Substitutions in a minibinder against glycerol-3-phosphate cytidylyltransferase

The target was bacterial glycerol-3-phosphate cytidylyltransferase.

Target sequence: MERKKIRVFTSGSFDLFHIGHLNILERSAALGDELIVGVSTDELIQHYKGMPPIIPFEQRFRIISSLKCVTKAVKQVKLTEVAQLQREDIDIVTIGDDWINKYLEGLEWMKQQPGKEVVYFPYTPDVSTTSIKKKIIESTSEIIRAALQREAELDYNWPEDQKK

Starting binder sequence: SRKERVLRVAKNFEKDVKQFLYLYMSADDDDDEESKKKLAKLEKAQKEAAQLRKDAGKLTLREALKKMRSILDKALQ

Structure prediction before any mutation:
């Protein structure tokens, strides 16, 4: 018998959305009836990571809002805070276990609330995420190396130097 | 000229390394020690590429390309 909907919250940048992001969201959704997802603003990401995201907030927000496993996306301007968790009536927060020894106001508040829970997911990226990062490294470095090799081959016979 | 080419190639290399760092950071949502170490190597490469661009007017293209390959190789270790 389920009379009260269990609301799960998770958050992230979701820049360059891929299957690893979807897997985490589906695992979060499986813990309850509704999944509320905080999508970080460009400004929050800039502050936290030191660089803006590649995909602007409005596009990342729309992508997350469109996922079947996501009940509702909300704008996140600060890392998980009590006011947002209260506003969305959250019962469970999911987060990567790389946060297990780090302070976040909302996580500490959740741990102190009867009937509320923080669930830590294994931090180690899944195989799909690892593959994507490896492909980025391999593809980008190969392109750069090829460009350097082309410049080396052109160096000694540069037509502009020969015209002058 | 050769000097103008060295400056352009150094500028493009710095841009390419910055884009590499940016793409990696955007795909990496993790904060573990291995991710931090890889990020640090790419950040160092970006700083070295920026310094190389500043020094490019003093280098032949061959010297600059050798340094660029070294910067990239170290970033990939």
């Amino acid at each position: 018998m389920e009379r009260k909907k269990i609301r799960v919250f998770t958050s992230g940048s979701f820049d360059l959305f891929h299957i690893g992001h979807l897997n985490i969201l589906e695992r979060s959704a499986a813990l309850g009836d509704e999944l509320i997802v905080g999508v970080s603003t460009d400004e929050l990401i800039q502050h936290y990571k030191g660089m803006p995201p590649i995909i602007p907030f409005e596009q990342r927000f729309r992508i997350i809002s469109s996922l079947k496993c996501v009940t509702k996306a909300v704008k996140q301007v600060k890392l998980t805070e009590v006011a947002q968790l209260q506003r969305e009536d959250i019962d469970i927060v999911t987060i990567g276990d790389d946060w297990i020894n780090k302070y976040l106001e909302g996580l500490e508040w959740m741990k102190q609330q009867p009937g509320k829970e923080v669930v830590y997911f294994p931090y180690t990226p899944d195989v799909s995420t690892t593959s994507i990062k490896k492909k980025i490294i391999e593809s980008t470095s190969e392109i750069i190396r090829a460009a350097l090799q082309r410049e080396a081959e052109l160096d000694y016979n540069w037509p502009e130097d020969q015209k002058k | 000229s050769r000097k103008e080419r060295v400056l352009r190639v150094a500028k493009n290399f710095e841009k390419d390394v910055k884009q590499f760092l940016y793409l990696y950071m955007s795909a990496d949502d993790d904060d573990d020690e291995e991710s931090k170490k890889k990020l640090a190597k790419l950040e160092k490469a970006q700083k070295e590429a920026a310094q190389l661009r500043k020094d490019a007017g003093k280098l032949t293209l061959r010297e600059a390309l050798k340094k660029m390959r070294s910067i990239l190789d170290k970033a990939l270790q």

All structures and outcomes here were predicted, not measured, and real binding may differ.

Step 1 introduced Arg2Gln/Arg8Trp into the starting binder, and predicted binding was far weaker. Both arginines, in helix 1, had formed salt bridges, Arg2 with target Asp161 and Arg8 with target Glu151. The variant could not be placed reliably, so lost charge pairing was only a possible cause. The starting design remained the parent, the best design so far.

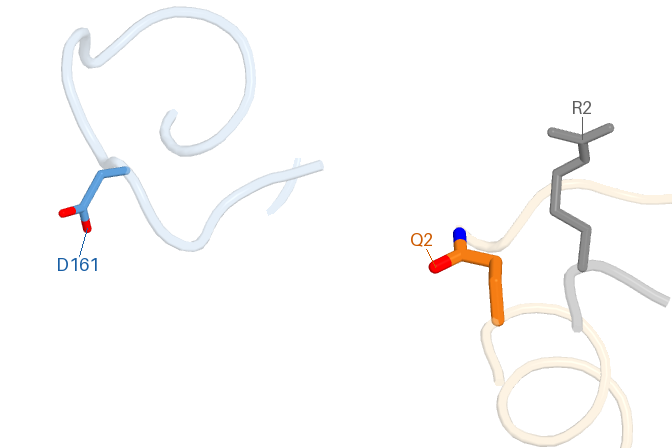
Arg2Gln beside target Asp161, with the old side chain gray, the new one orange and the target blue. The close-ups each come from a single predicted structure, whose polar contacts are dashed; only those that persist from model to model count as bonds in the text.

Step 2, Met25Val/Asp31Gly, was expected to enhance affinity. In helix 1, Val25 kept methionine's packing against target Lys49 and Met51 and its backbone hydrogen bond to Lys49. In the following loop, Gly31 removed a negative charge near target Asp98 and made a backbone hydrogen bond to target Tyr123. Relief of repulsion plausibly helped, though neither substitution was tested alone. This variant became the parent.

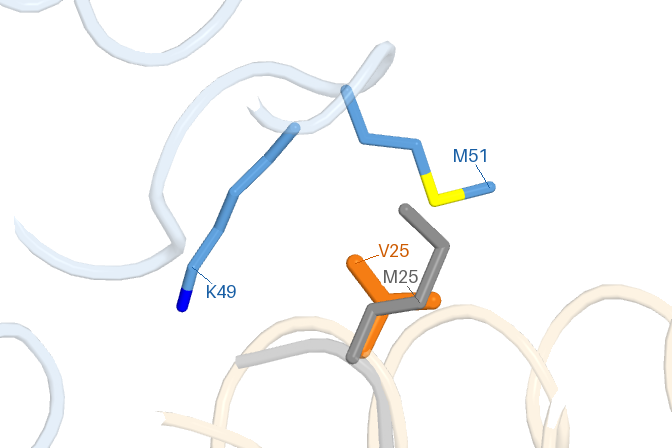
Met25Val with target Lys49 and Met51.

With Val9Glu/Ser35Glu in step 3, computed binding went down sharply, and the parent was kept. Val9 had rested against target Glu151, while Ser35 in helix 2 had hydrogen-bonded to target Lys133. No dependable pose emerged, but a carboxylate at position 9 may have repelled Glu151.

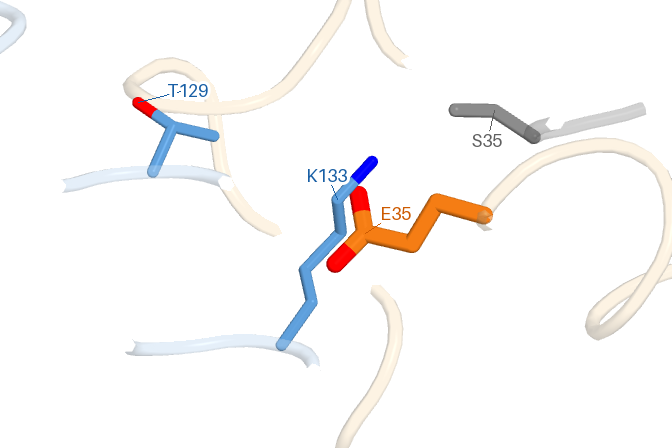
Ser35Glu laid onto the parent's pose, near target Thr129 and Lys133.

Step 4 tried Arg8Tyr/Phe13Ile, which greatly decreased predicted affinity and was dropped. Tyrosine could not replace the salt bridge to target Glu151, and isoleucine offered less surface than the ring that had covered target Ile144 and Leu148. Poorer hydrophobic packing was a reasonable guess, although the new contacts were too uncertain to read.

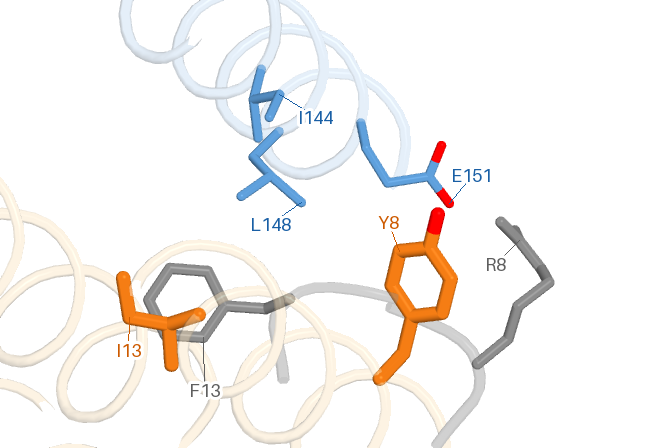
Arg8Tyr/Phe13Ile with target Ile144, Leu148 and Glu151.

In step 5, Tyr24Ile/Gly31Trp left predicted binding about the same. Binder position 24 kept target Ile137 and exchanged Lys133 for Ile136. Trp31 traded glycine's hydrogen bond for packing against the target's Ile24, Ile95, Gly96 and Phe121. Losses elsewhere, including the bond from binder Asp29 to target His21, may have offset the added packing. Neither substitution was kept.

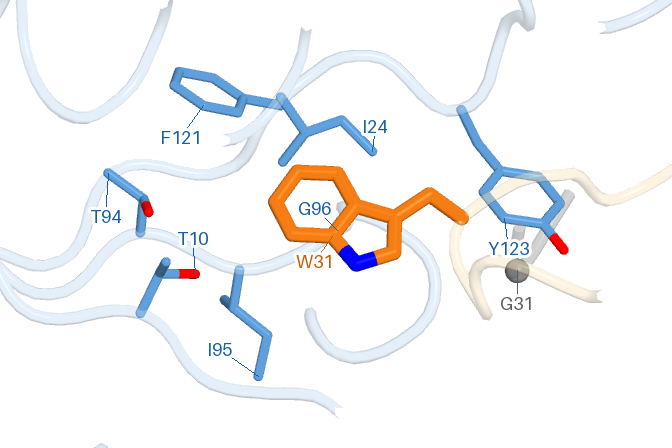
Gly31Trp, with the parent laid onto the new pose, near target Ile24, Ile95, Gly96, Phe121 and Tyr123.

Step 6, Leu21Phe/Asp29Glu, was predicted to weaken binding. Phe21 touched target Met51 as leucine had. Glu29 hydrogen-bonded to target Ser13 and His21 but lacked aspartate's salt bridge to target Lys49. Since the charge was unchanged, the longer side chain may have misplaced the carboxylate. The parent stayed.

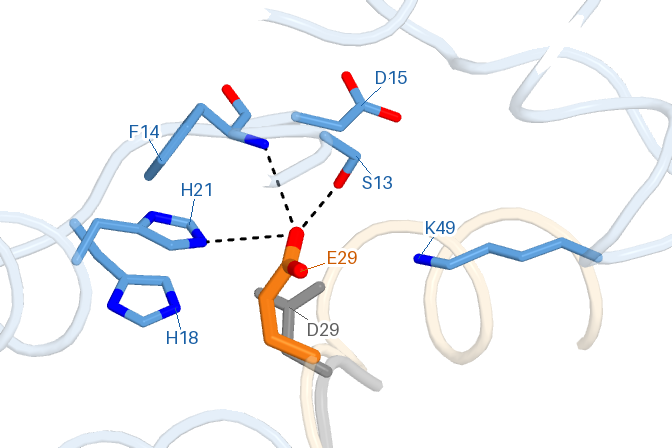
Asp29Glu among target residues including Ser13, His21 and Lys49.

Step 7 made Phe20Trp/Val25Asp, and computed binding went down. Trp20 still lay against target Ile137 and Thr140, reaching Ile144 instead of Ile136. Asp25 left target Met51 and only grazed Lys49, which also lost its bond to the backbone of binder Asp28. An acid near a lysine can look attractive, but nonpolar packing apparently suited this spot better. The pair was discarded.

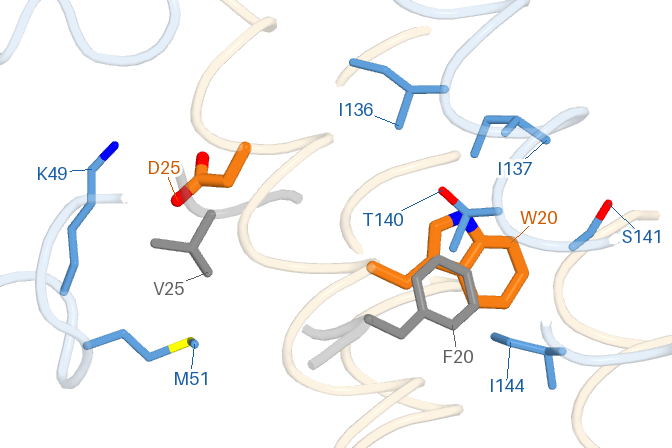
Phe20Trp/Val25Asp with target Lys49, Met51, Ile136, Ile137, Thr140 and Ile144.

Ser26Leu/Asp29Pro, in step 8, was expected to reduce affinity greatly. Leu26 met target Ile54 as serine had, but Pro29 gave up the bonds to target His21 and Lys49. Binder residues 25 and 28 also lost their backbone hydrogen bonds to Lys49. Proline's rigid ring or leucine's bulk may have distorted the turn out of helix 1. The parent was retained.

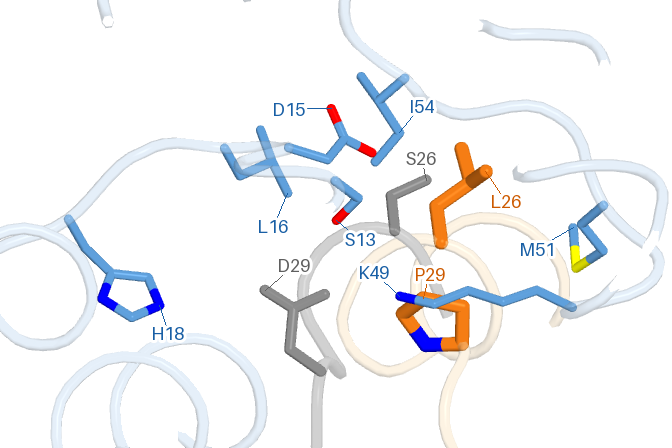
Ser26Leu/Asp29Pro with target Ser13, Asp15, Leu16, Lys49 and Ile54.

Step 9 brought Asp16Ile/Val25Arg, for which predicted binding was weaker. Ile16 preserved the contact with target Ile144. Arg25 held on to target Met51 but lost Lys49, perhaps through repulsion between positive charges, and binder Phe13 came away from target Leu148. Neither substitution went forward.

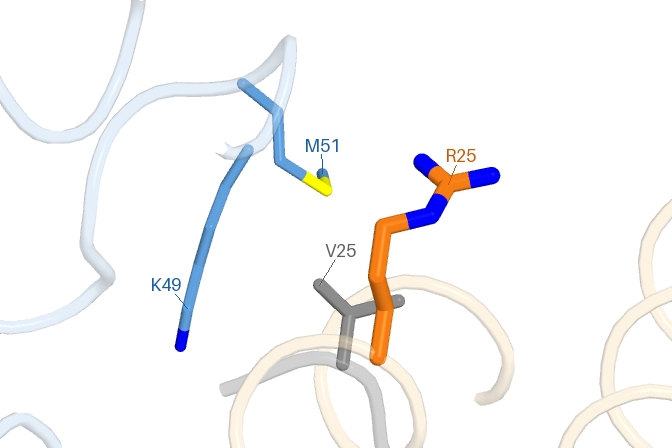
Val25Arg beside target Lys49 and Met51.

After Arg2Thr/Leu72Ala in step 10, predicted affinity decreased steeply, so the parent stood. In that parent, Arg2 paired with target Asp155 and Asp161, and Leu72 in helix 3 leaned on target Ile144 and Arg145. Shorter side chains could have removed both anchors, but the variant's placement was too doubtful to confirm this.

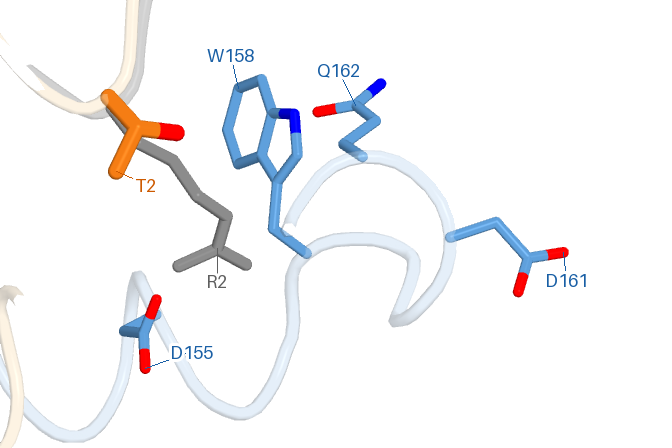
Arg2Thr with target Asp155, Trp158, Asp161 and Gln162.

Step 11, Ser26Tyr/Asp28Gln, was predicted to weaken binding and was set aside. Tyr26 lost target Ile54 and merely brushed Asp15 and Leu16. Gln28 hardly reached target Lys133, aspartate's salt-bridge partner, and the backbone bonds from binder residues 25 and 28 to target Lys49 disappeared. Larger side chains seemed to fit this turn poorly.

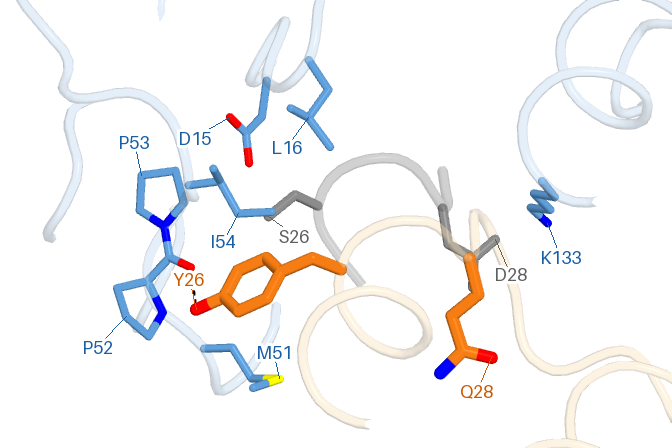
Ser26Tyr/Asp28Gln with target Asp15, Leu16, Ile54 and Lys133.

Step 12 tested Arg8His/Val9Asn, and computed binding was essentially unchanged, as was the choice of parent. His8 lost the salt bridge to target Glu151, while Asn9 kept valine's packing on that residue and added a hydrogen bond. Either the new bond compensated, or Arg8 mattered less than the positions changed alongside it in steps 1 and 4.

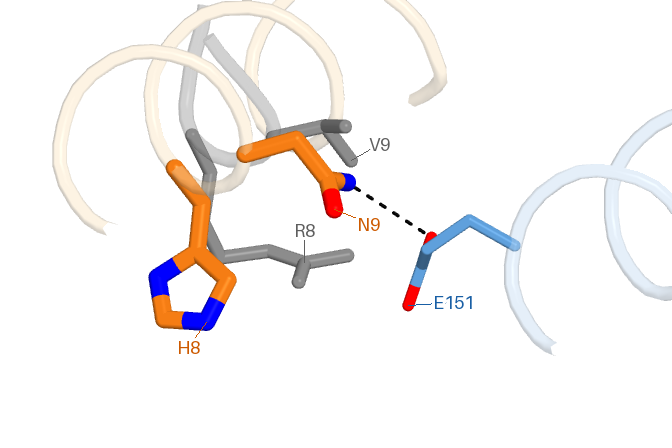
Arg8His/Val9Asn beside target Glu151.

With Phe20Leu/Leu76Thr in step 13, predicted affinity increased. Leu20 released target Ile136 but retained Ile137 and Thr140. Near the end of helix 3, position 76 moved from target Ser141 to Ile137 and gained a hydrogen bond to Arg145. Threonine, with both a methyl and a hydroxyl, may suit this mixed surface. The backbone of binder Ala27 also bonded to target His18. The credit could not be divided, and both substitutions entered the parent.

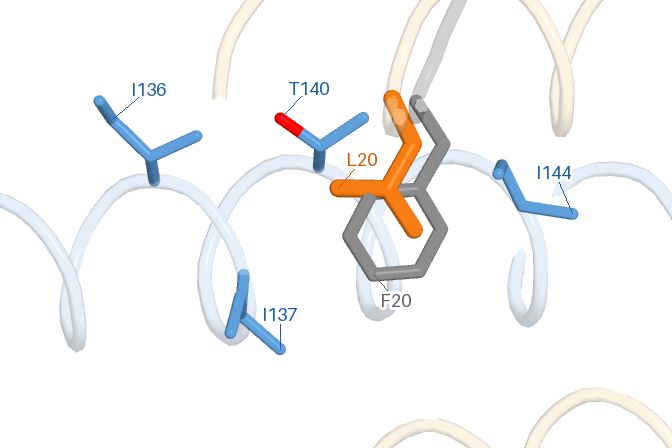
Phe20Leu with target Ile136, Ile137, Thr140 and Ile144.

Step 14, Tyr22His/Asp28Asn, was predicted to strengthen binding and gave the next parent. His22 in helix 1 kept the packing against target Met51 and Ile54 and the hydrogen bond to the Pro52 backbone, losing that to Pro53. Asn28 replaced the salt bridge to target Lys133 with a hydrogen bond and, unlike glutamine earlier, kept its backbone bond to target Lys49. These contacts did not readily explain the gain.

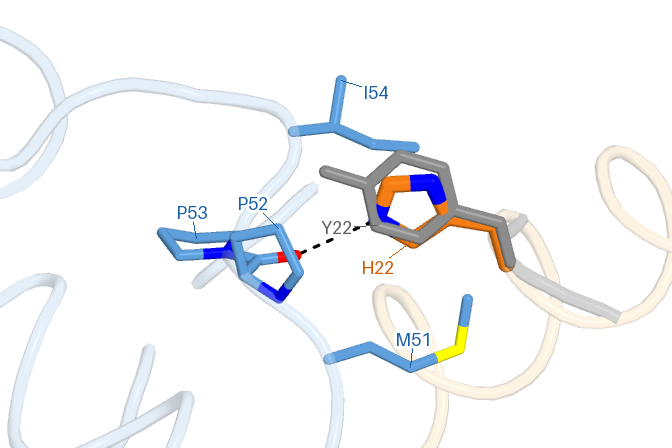
Tyr22His with target Met51, Pro52, Pro53 and Ile54.

In step 15, Lys38Trp/Leu65Phe made little difference to predicted affinity and was not adopted. Trp38 in helix 2 settled against target Ile137, which lysine had scarcely reached. Phe65 in helix 3 kept target Glu151 and Ala152 but lost Leu148. Binder Arg2 and Arg5 also left target Trp158, and Arg2 lost Asp161, so gains and losses may have cancelled.

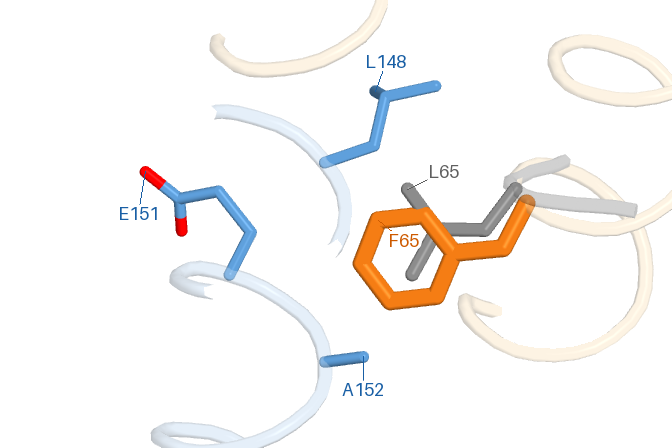
Leu65Phe with target Leu148, Glu151 and Ala152.

The best design came from step 14 and carried Phe20Leu/Tyr22His/Met25Val/Asp28Asn/Asp31Gly/Leu76Thr. Its predicted binding was far stronger than the starting design's, and its interface was modelled with confidence.

Final binder sequence: SRKERVLRVAKNFEKDVKQLLHLYVSANDDGDEESKKKLAKLEKAQKEAAQLRKDAGKLTLREALKKMRSILDKATQ

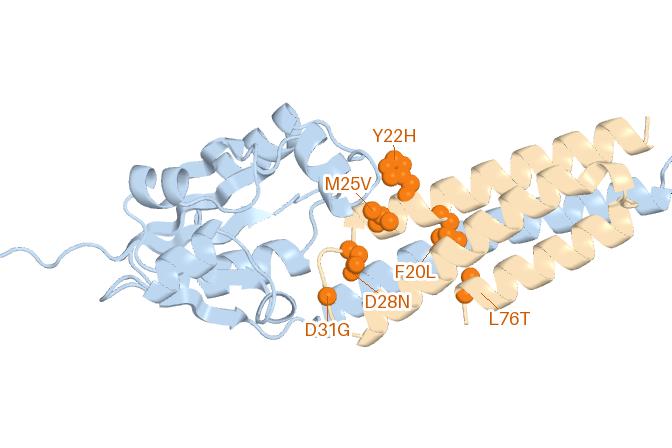
The final complex, with the target pale blue, the binder pale orange and the substituted side chains as orange spheres.

Overall, the predictions favored nonpolar side chains at binder positions 13, 20, 65 and 72 along the target helix bearing Ile137, Ile144 and Leu148, with Thr76 reaching target Arg145. They also favored keeping binder Arg2 near target Asp155 and Asp161, while Arg5, never varied, paired with target Glu151. Around target Lys49, Met51 and Lys133, they preferred compact binder residues: His22, a nonpolar Val25, a small Ser26, a polar Asn28 and a short, acidic Asp29, followed by an uncharged position 31.

The predictions disfavored charge at binder position 25, bulk at 26, glutamate or proline at 29, acids at 9 and 35, and smaller side chains at 13 and 72. Because substitutions always came in pairs, each preference remained an inference. The most consistent warning was the loss of backbone hydrogen bonds to target Lys49, which repeatedly accompanied weaker predicted binding.